The target is the protein component of ribonuclease P from Verrucomicrobiota: MSKSTSPDTPRPNNGRLRFPKSARLRNSGDFTRVRDQGKASQTRLLRVGILRSDDVFNARIGIITSRRVGGAVIRSKVRRRLREIVRLCRETMSPGASVVIVAKSAAATATFEELKSEWLLLARRLSILPSAE

The starting design is a 63-residue minibinder: MKKKARYKVYFEIYDEDGLIEEFVMDLSNVTFKELMKRLDEVFEKYKNYEMLYEIDVEDDEEE

The predicted pose of the binder on its target:
């Protein structure tokens, strides 16, 4: 077996998106740019920010909890629910966007459906998801 | 004046076949700026893949 295949060897096509050269030249500071330069909106349960640019083609989604949500068990539960909600709509999400989702303290006692509803509202408001009925 | 905290960051990396890697970055006693620097390194390494990441901030303020 003489083959050596590195995970960092370019795969120009990952089956979903093409990667233009400019997108590959951008540094990985998207989290900071989303927080400082992106569009944001919030509800009672969630704050969501997005940064979209011609140079970003791969979806990147962050979910953040802190002690304002509660203890470790509560934070883990909220993250797990938000992870599932995001996975349910991943294929319909706008490509080339960096998204950050911050759970607010009220998320600790919200139901799954309430979290999903507010995520969908914010995602449509920010054009992360299409405004389809 | 930069506050230090504990950050646990969970990563899931995807290609066309689905989930290809998952791992945890556990940073104790670091500032937010230090966290961002470490995140930037991961983002650059996996810039050609889709990513889901989760940050849990474990600030132990006992009051």
């Amino acid at each position: 077996m003489s083959k050596s295949t590195s995970p960092d060897t370019p795969r120009p096509n990952n089956g979903r998106l093409r990667f233009p050269k400019s997108a590959r030249l951008r540094n990985s500071g998207d989290f900071t740019r989303v927080r400082d330069q992106g569009k944001a909106s919030q509800t009672r349960l969630l704050r969501v920010g997005i940064l979209r640019s011609d140079d970003v083609f791969n979806a990147r989604i962050g979910i953040i909890t802190s002690r304002r949500v509660g203890g470790a068990v509560i934070r883990s539960k909220v993250r797990r629910r938000l992870r599932e909600i995001v996975r349910l709509c991943r294929e319909t999400m706008s490509p080339g966007a960096s998204v950050v989702i911050v759970a607010k303290s009220a998320a600790a006692t919200a139901t799954f459906e309430e979290l999903k509803s507010e995520w969908l509202l914010l995602a449509r408001r920010l054009s992360i998801l299409p405004s389809a009925e | 004046m930069k506050k230090k905290a504990r950050y646990k960051v969970y990563f899931e990396i995807y290609d066309e076949d689905g989930l290809i890697e998952e791992f945890v970055m556990d940073l104790s006693n670091v500032t937010f700026k230090e966290l961002m620097k470490r995140l930037d390194e991961v983002f650059e390494k996996y810039k050609n893949y889709e990513m889901l990441y989760e940050i849990d901030v474990e600030d132990d303020e006992e009051e």

The site centres on a target strand, R60 to T65, which pairs with the binder's third strand through backbone hydrogen bonds. Beside it, helical target residues R75, R79, R83, R87 and R90 present a positively charged surface to the binder's acidic side chains. Every structure and outcome here is a computed prediction about the interface, and none has been tested by experiment.

Each mutant is built from, and compared with, the best design so far, called the incumbent.

## Mutant 1: N48K and V57I

Binder loop residue N48 grazes target N58, while V57, in the third strand, pairs with the backbone of target T65 and rests against S66. The mutant is predicted to be beneficial and becomes the incumbent. K48 makes a backbone hydrogen bond to N58, and the larger I57 adds packing against target I64. Either could help secure an end of the paired strand.

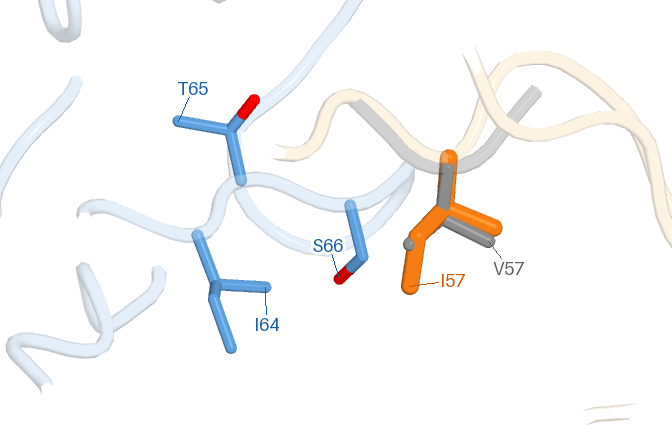
V57I beside target I64, T65 and S66, with the old side chain gray, the new one orange and target residues blue. Throughout, dashed lines are the polar contacts of just the one model drawn; the text follows the consensus of the predictions, so the two can differ.

## Mutant 2: Y53T and D59Y

Binder Y53 sits mid-strand, lying against target R60, I61 and G62 and pairing with the backbone of I61 and I63. Loop residue D59 only brushes target R67. Together the mutations are predicted to be strongly deleterious, and no reliable binding arrangement emerges. Losing the central aromatic ring is a plausible cause, although D59Y may contribute.

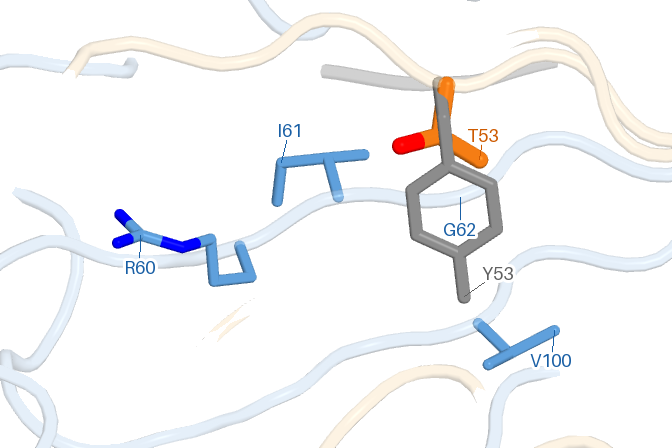
Y53T with target R60, I61, G62 and V100.

## Mutant 3: Y53L

The same tyrosine, covering target R60 to G62, now changes alone. The predicted effect is strongly deleterious. Leucine keeps the backbone bonds and touches target F31 and G62, but no longer packs against R60 or I61, and the binder shifts. A branched aliphatic group seems a poor substitute for a flat ring that can lie along an arginine.

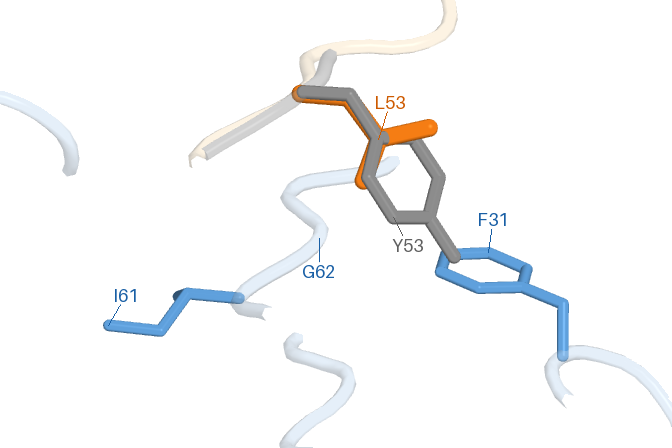
Y53L with target F31, I61 and G62.

## Mutant 4: F32E and F43P

Both positions lie in the binder's first helix. In the incumbent, F32 has no persistent target contact, while F43 leans on target R60. This pair is predicted to be strongly deleterious. E32 gains a salt bridge to target R35, but the binder moves, and both P43 and Y53 lose hold of R60. Proline removes the aromatic ring and may distort the helix, though its effect cannot be separated from that of F32E.

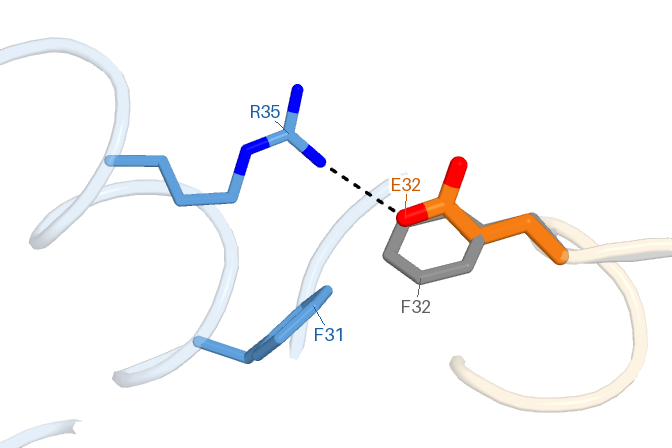
F32E near target F31 and R35.

## Mutant 5: F43D and L52F

Binder F43 contacts target R60, and L52, in the third strand, nestles against target I61, I63 and R83. The combination is predicted to be deleterious. D43 forms a salt bridge with R60 and touches target N27, while F52 keeps leucine's partners. The binder nevertheless repositions, its E12 trading target R87 for R83. Either lost aromatic packing at 43 or extra bulk at 52 could be responsible.

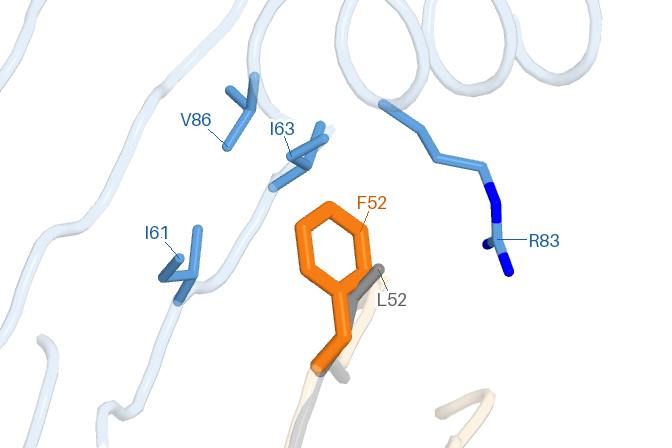
L52F among target I61, I63, R83 and V86.

## Mutant 6: Y53M

Methionine replaces the binder tyrosine that lies across target R60, I61 and G62. This mutation is predicted to be strongly deleterious, leaving the binder without a convincing placement. Taken with the leucine result, it suggests that hydrophobicity alone is insufficient here and that tyrosine's shape matters.

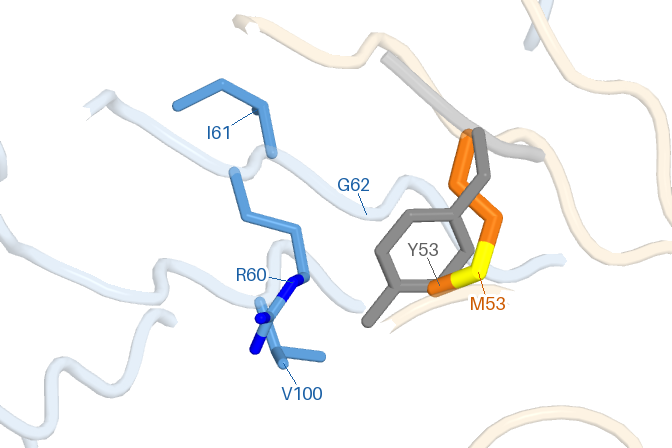
Y53M superimposed on the incumbent's pose, with target R60, I61, G62 and V100.

## Mutant 7: D15E and E63D

Neither D15, in the binder's first strand, nor E63, at its C-terminus, holds a lasting contact with the target. The mutant is predicted to be neutral, so the incumbent stays. The replacements are equally unengaged and preserve the charge, which probably explains the indifference.

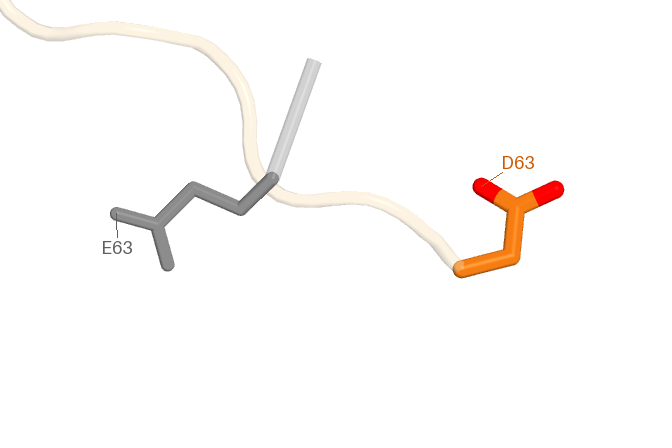
E63D, with no target residue near enough to draw.

## Mutant 8: G18Q

G18, in the binder's second strand, makes no consistent target contact. Glutamine here is predicted to be neutral and is not retained. It finds no partner itself, and although neighbouring D17 gains a salt bridge to target R90, that brings no evident advantage.

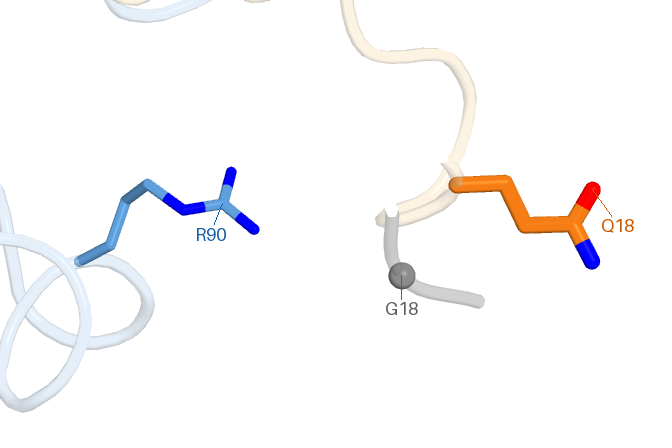
G18Q with target R90.

## Mutant 9: E50L and I55L

In the binder's third strand, E50 touches target N58 and forms a salt bridge with R90. Binder I55 packs against target I64 and pairs with the backbone of I63 and T65. The predicted result is neutral, and the incumbent stands. L50 contacts N58 and R90 without the charge pairing, L55 preserves isoleucine's contacts, and a shift in pose costs binder K48 its bond to N58. Nonpolar packing may partly replace the salt bridge.

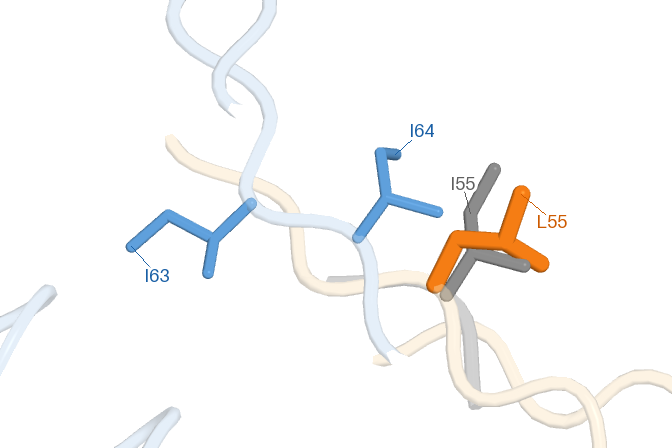
I55L beside target I63 and I64.

## Mutant 10: I55P and I57V

Binder I55 and I57 both touch target I64 and together pair with the backbone of I63 and T65. Changing them is predicted to be strongly deleterious, and no dependable complex is found. Valine at 57 merely restores the starting residue, so suspicion falls on proline, which lacks the amide hydrogen needed for strand pairing.

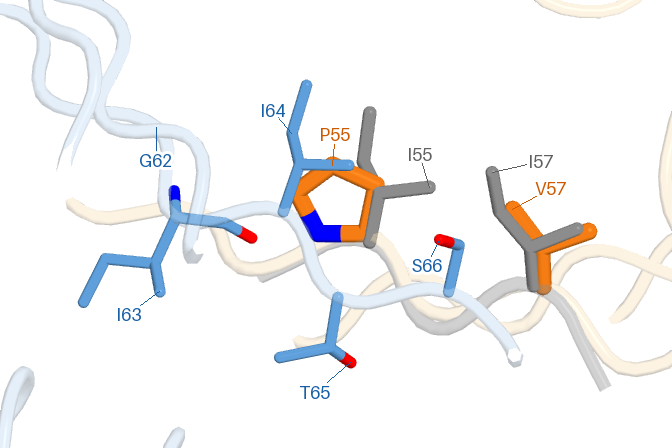
I55P and I57V superimposed on the incumbent's pose, along target G62 to S66.

## Mutant 11: E50D and I55V

Binder E50, which meets target N58 and R90, and I55, which meets target I64, each lose a carbon. This mutant is predicted to be beneficial and takes over as the incumbent. D50 keeps the R90 salt bridge and adds hydrogen bonds to N58 and the backbone of target A59. V55 retains the existing contacts. The shorter acid may fit the target loop better, and valine suits strands well, but neither mutation is tested alone.

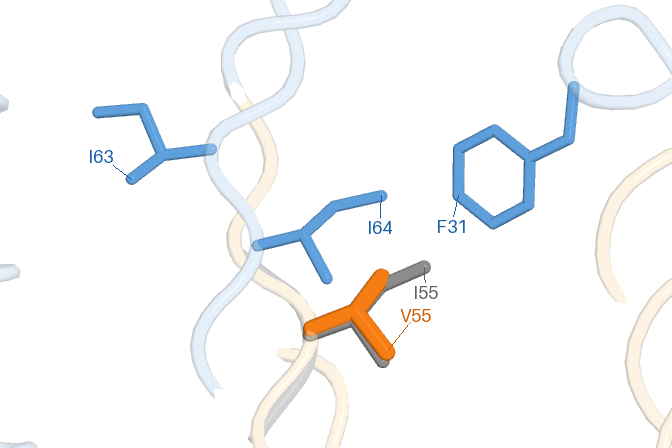
I55V with target F31, I63 and I64.

## Mutant 12: F43G

In this incumbent, binder F43 packs against target D30 and R60 and makes a backbone hydrogen bond to R60. Removing its side chain is predicted to be strongly deleterious. Glycine scarcely reaches R60. Because the mutation stands alone, it shows that this position matters, probably through ring packing and perhaps also because glycine destabilizes helices.

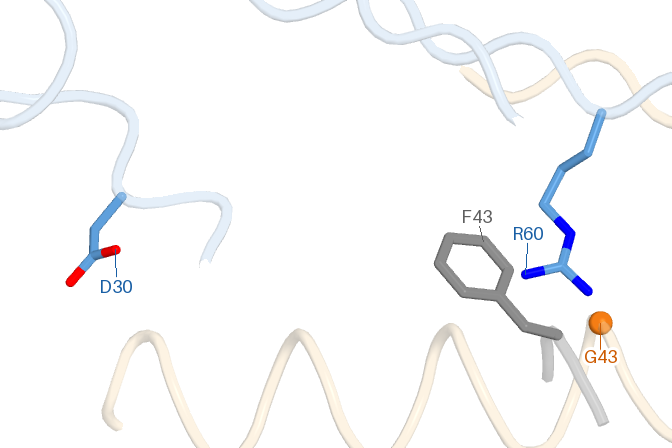
F43G beside target D30 and R60.

## Mutant 13: E12R and E54L

E12, in the binder's first strand, forms a salt bridge with target R87. E54, in the third, touches target I63 and pairs its charge with R79 and R83. The mutations are predicted to be strongly deleterious. R12 brings positive charge close to R83, and L54 keeps some packing but cannot form salt bridges. Binder D50 also loses its bridge to target R90. Poorer charge complementarity with the arginine-rich surface is the likely cause.

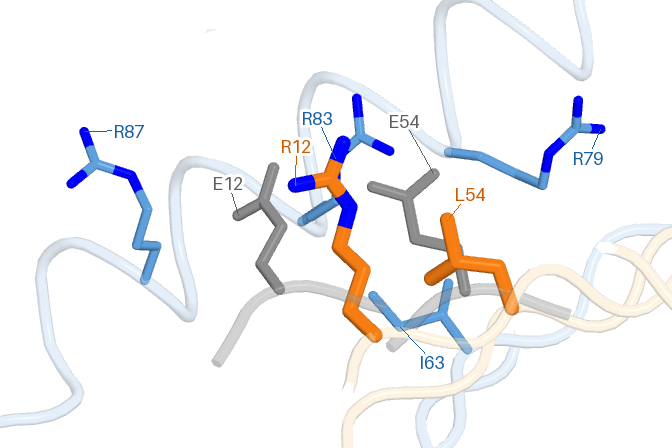
E12R and E54L with target I63, R79, R83 and R87.

## Mutant 14: E58G

E58, at the end of the binder's third strand, makes only glancing contact with target R75. Glycine is predicted to be beneficial here, and this mutant becomes the incumbent. G58 itself just skims target R67 and R75, but its neighbours engage R67: I57 through backbone pairing and D59 through a salt bridge. Elsewhere, binder F43 loses contact with target D30. Glycine's flexibility may let the chain follow the target further.

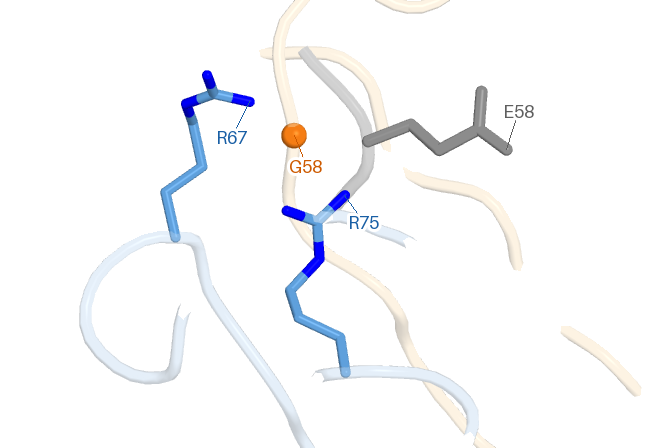
E58G near target R67 and R75.

## Mutant 15: D56S

Binder D56, in the third strand, hydrogen-bonds to target T65 and forms salt bridges with R75 and R79. The change to serine is predicted to be strongly deleterious. S56 hardly reaches T65 or R75, the binder shifts, and I57 loses its backbone pairing with target T65 and R67. The carboxylate appears to anchor this whole end of the strand.

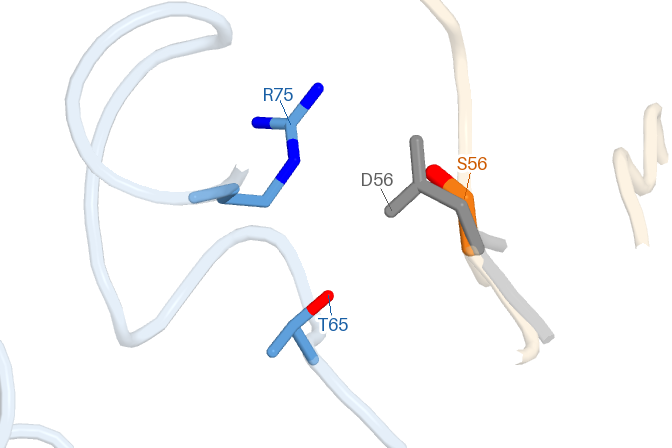
D56S with target T65 and R75.

## Mutant 16: L52I and E62N

Binder L52 sits against target I61, I63 and R83, while E62, in the tail, forms salt bridges with target R67 and R75. The pair is predicted to be neutral and is not carried forward. I52 packs against target V86 instead, and N62 has no stable partner. The contacts do not readily explain why these losses cost so little.

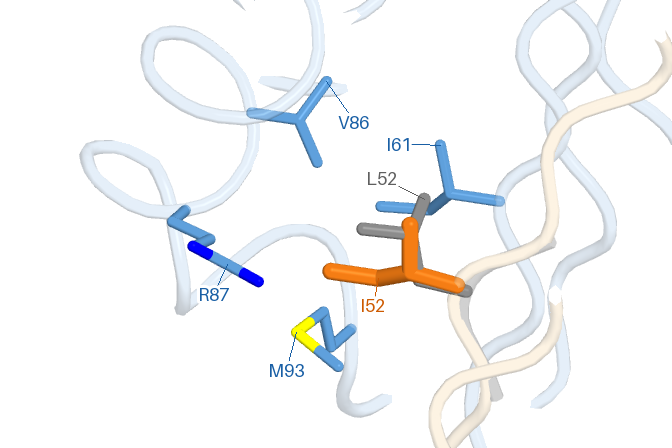
L52I among target I61, V86, R87 and M93.

## Mutant 17: E62D

The binder's tail glutamate, paired with target R67 and R75, is shortened without changing its charge. The mutation is predicted to be deleterious. D62 holds neither arginine, and binder I57 loses its backbone bond to R67. Since asparagine also gives up the salt bridges in a neutral mutant, the lost backbone bond may be the important difference, though L52I clouds that comparison.

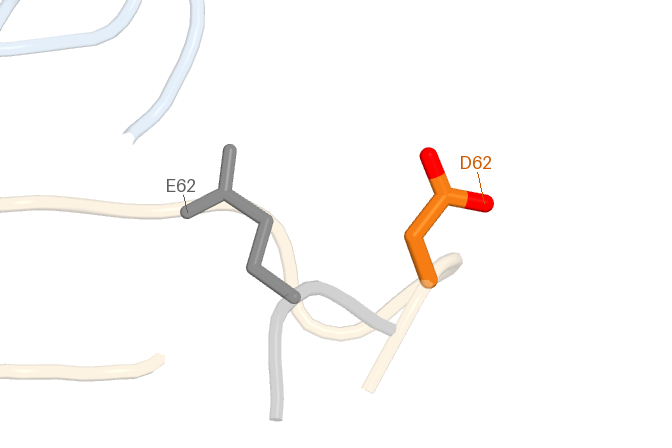
E62D, with no target residue within drawing distance.

## Mutant 18: L52V and D59E

Binder L52 touches target I61, I63 and R83, and loop residue D59 forms a salt bridge with target R67. In combination, the mutations are predicted to be strongly deleterious. E59 keeps the bridge, whereas V52 reaches only I61 and the pose changes. Too little side-chain volume at 52 is the likelier explanation, but D59E cannot be excluded.

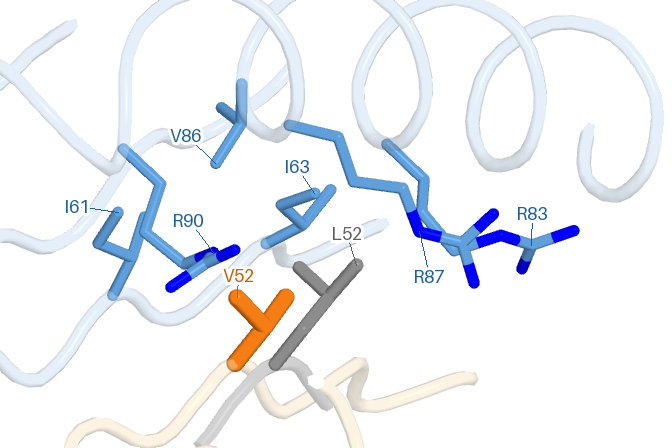
L52V with surrounding target residues, including I61, I63, R83 and V86.

## What the target wants

The best design overall is mutant 14, which carries N48K, E50D, I55V, V57I and E58G: MKKKARYKVYFEIYDEDGLIEEFVMDLSNVTFKELMKRLDEVFEKYKKYDMLYEVDIGDDEEE

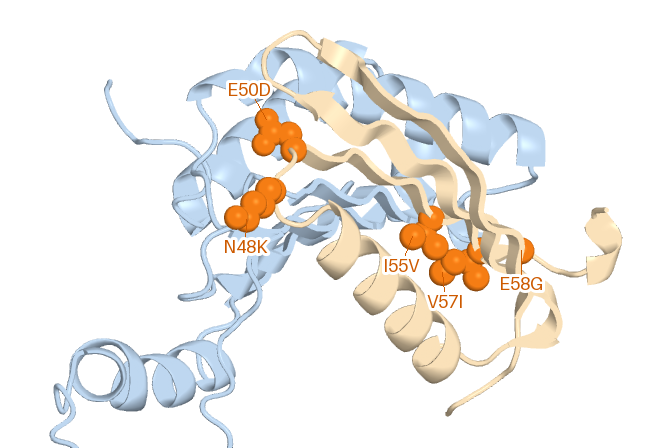
The final complex, with the target pale blue, the binder pale orange and side chains that differ from the start as orange spheres.

Its interface is modelled with confidence and is predicted to be far better than the starting one. The predictions favor an unbroken binder strand, from M51 to I57, paired with the target backbone from A59 to R67. Aromatic side chains at binder positions 53 and 43, both against target R60, are supported by single mutations. Evidence from paired mutations points to leucine or isoleucine at 52, an aliphatic residue such as valine at 55, and isoleucine at 57.

Facing the target's arginines, the predictions favor acids, most clearly binder D56, along with E12 and E54, which are only tested together. Aspartate appears to suit position 50, glutamate is preferred to aspartate at 62, and glycine at 58 seems to help its neighbours engage target R67. The changes tried at binder positions 15, 18 and 63 make little difference.

The predictions argue against removing either aromatic ring or the charge at 56. With less certainty about each individual mutation, they also disfavor proline in the paired strand or first helix, a smaller side chain at 52, and positive charge beside target R83.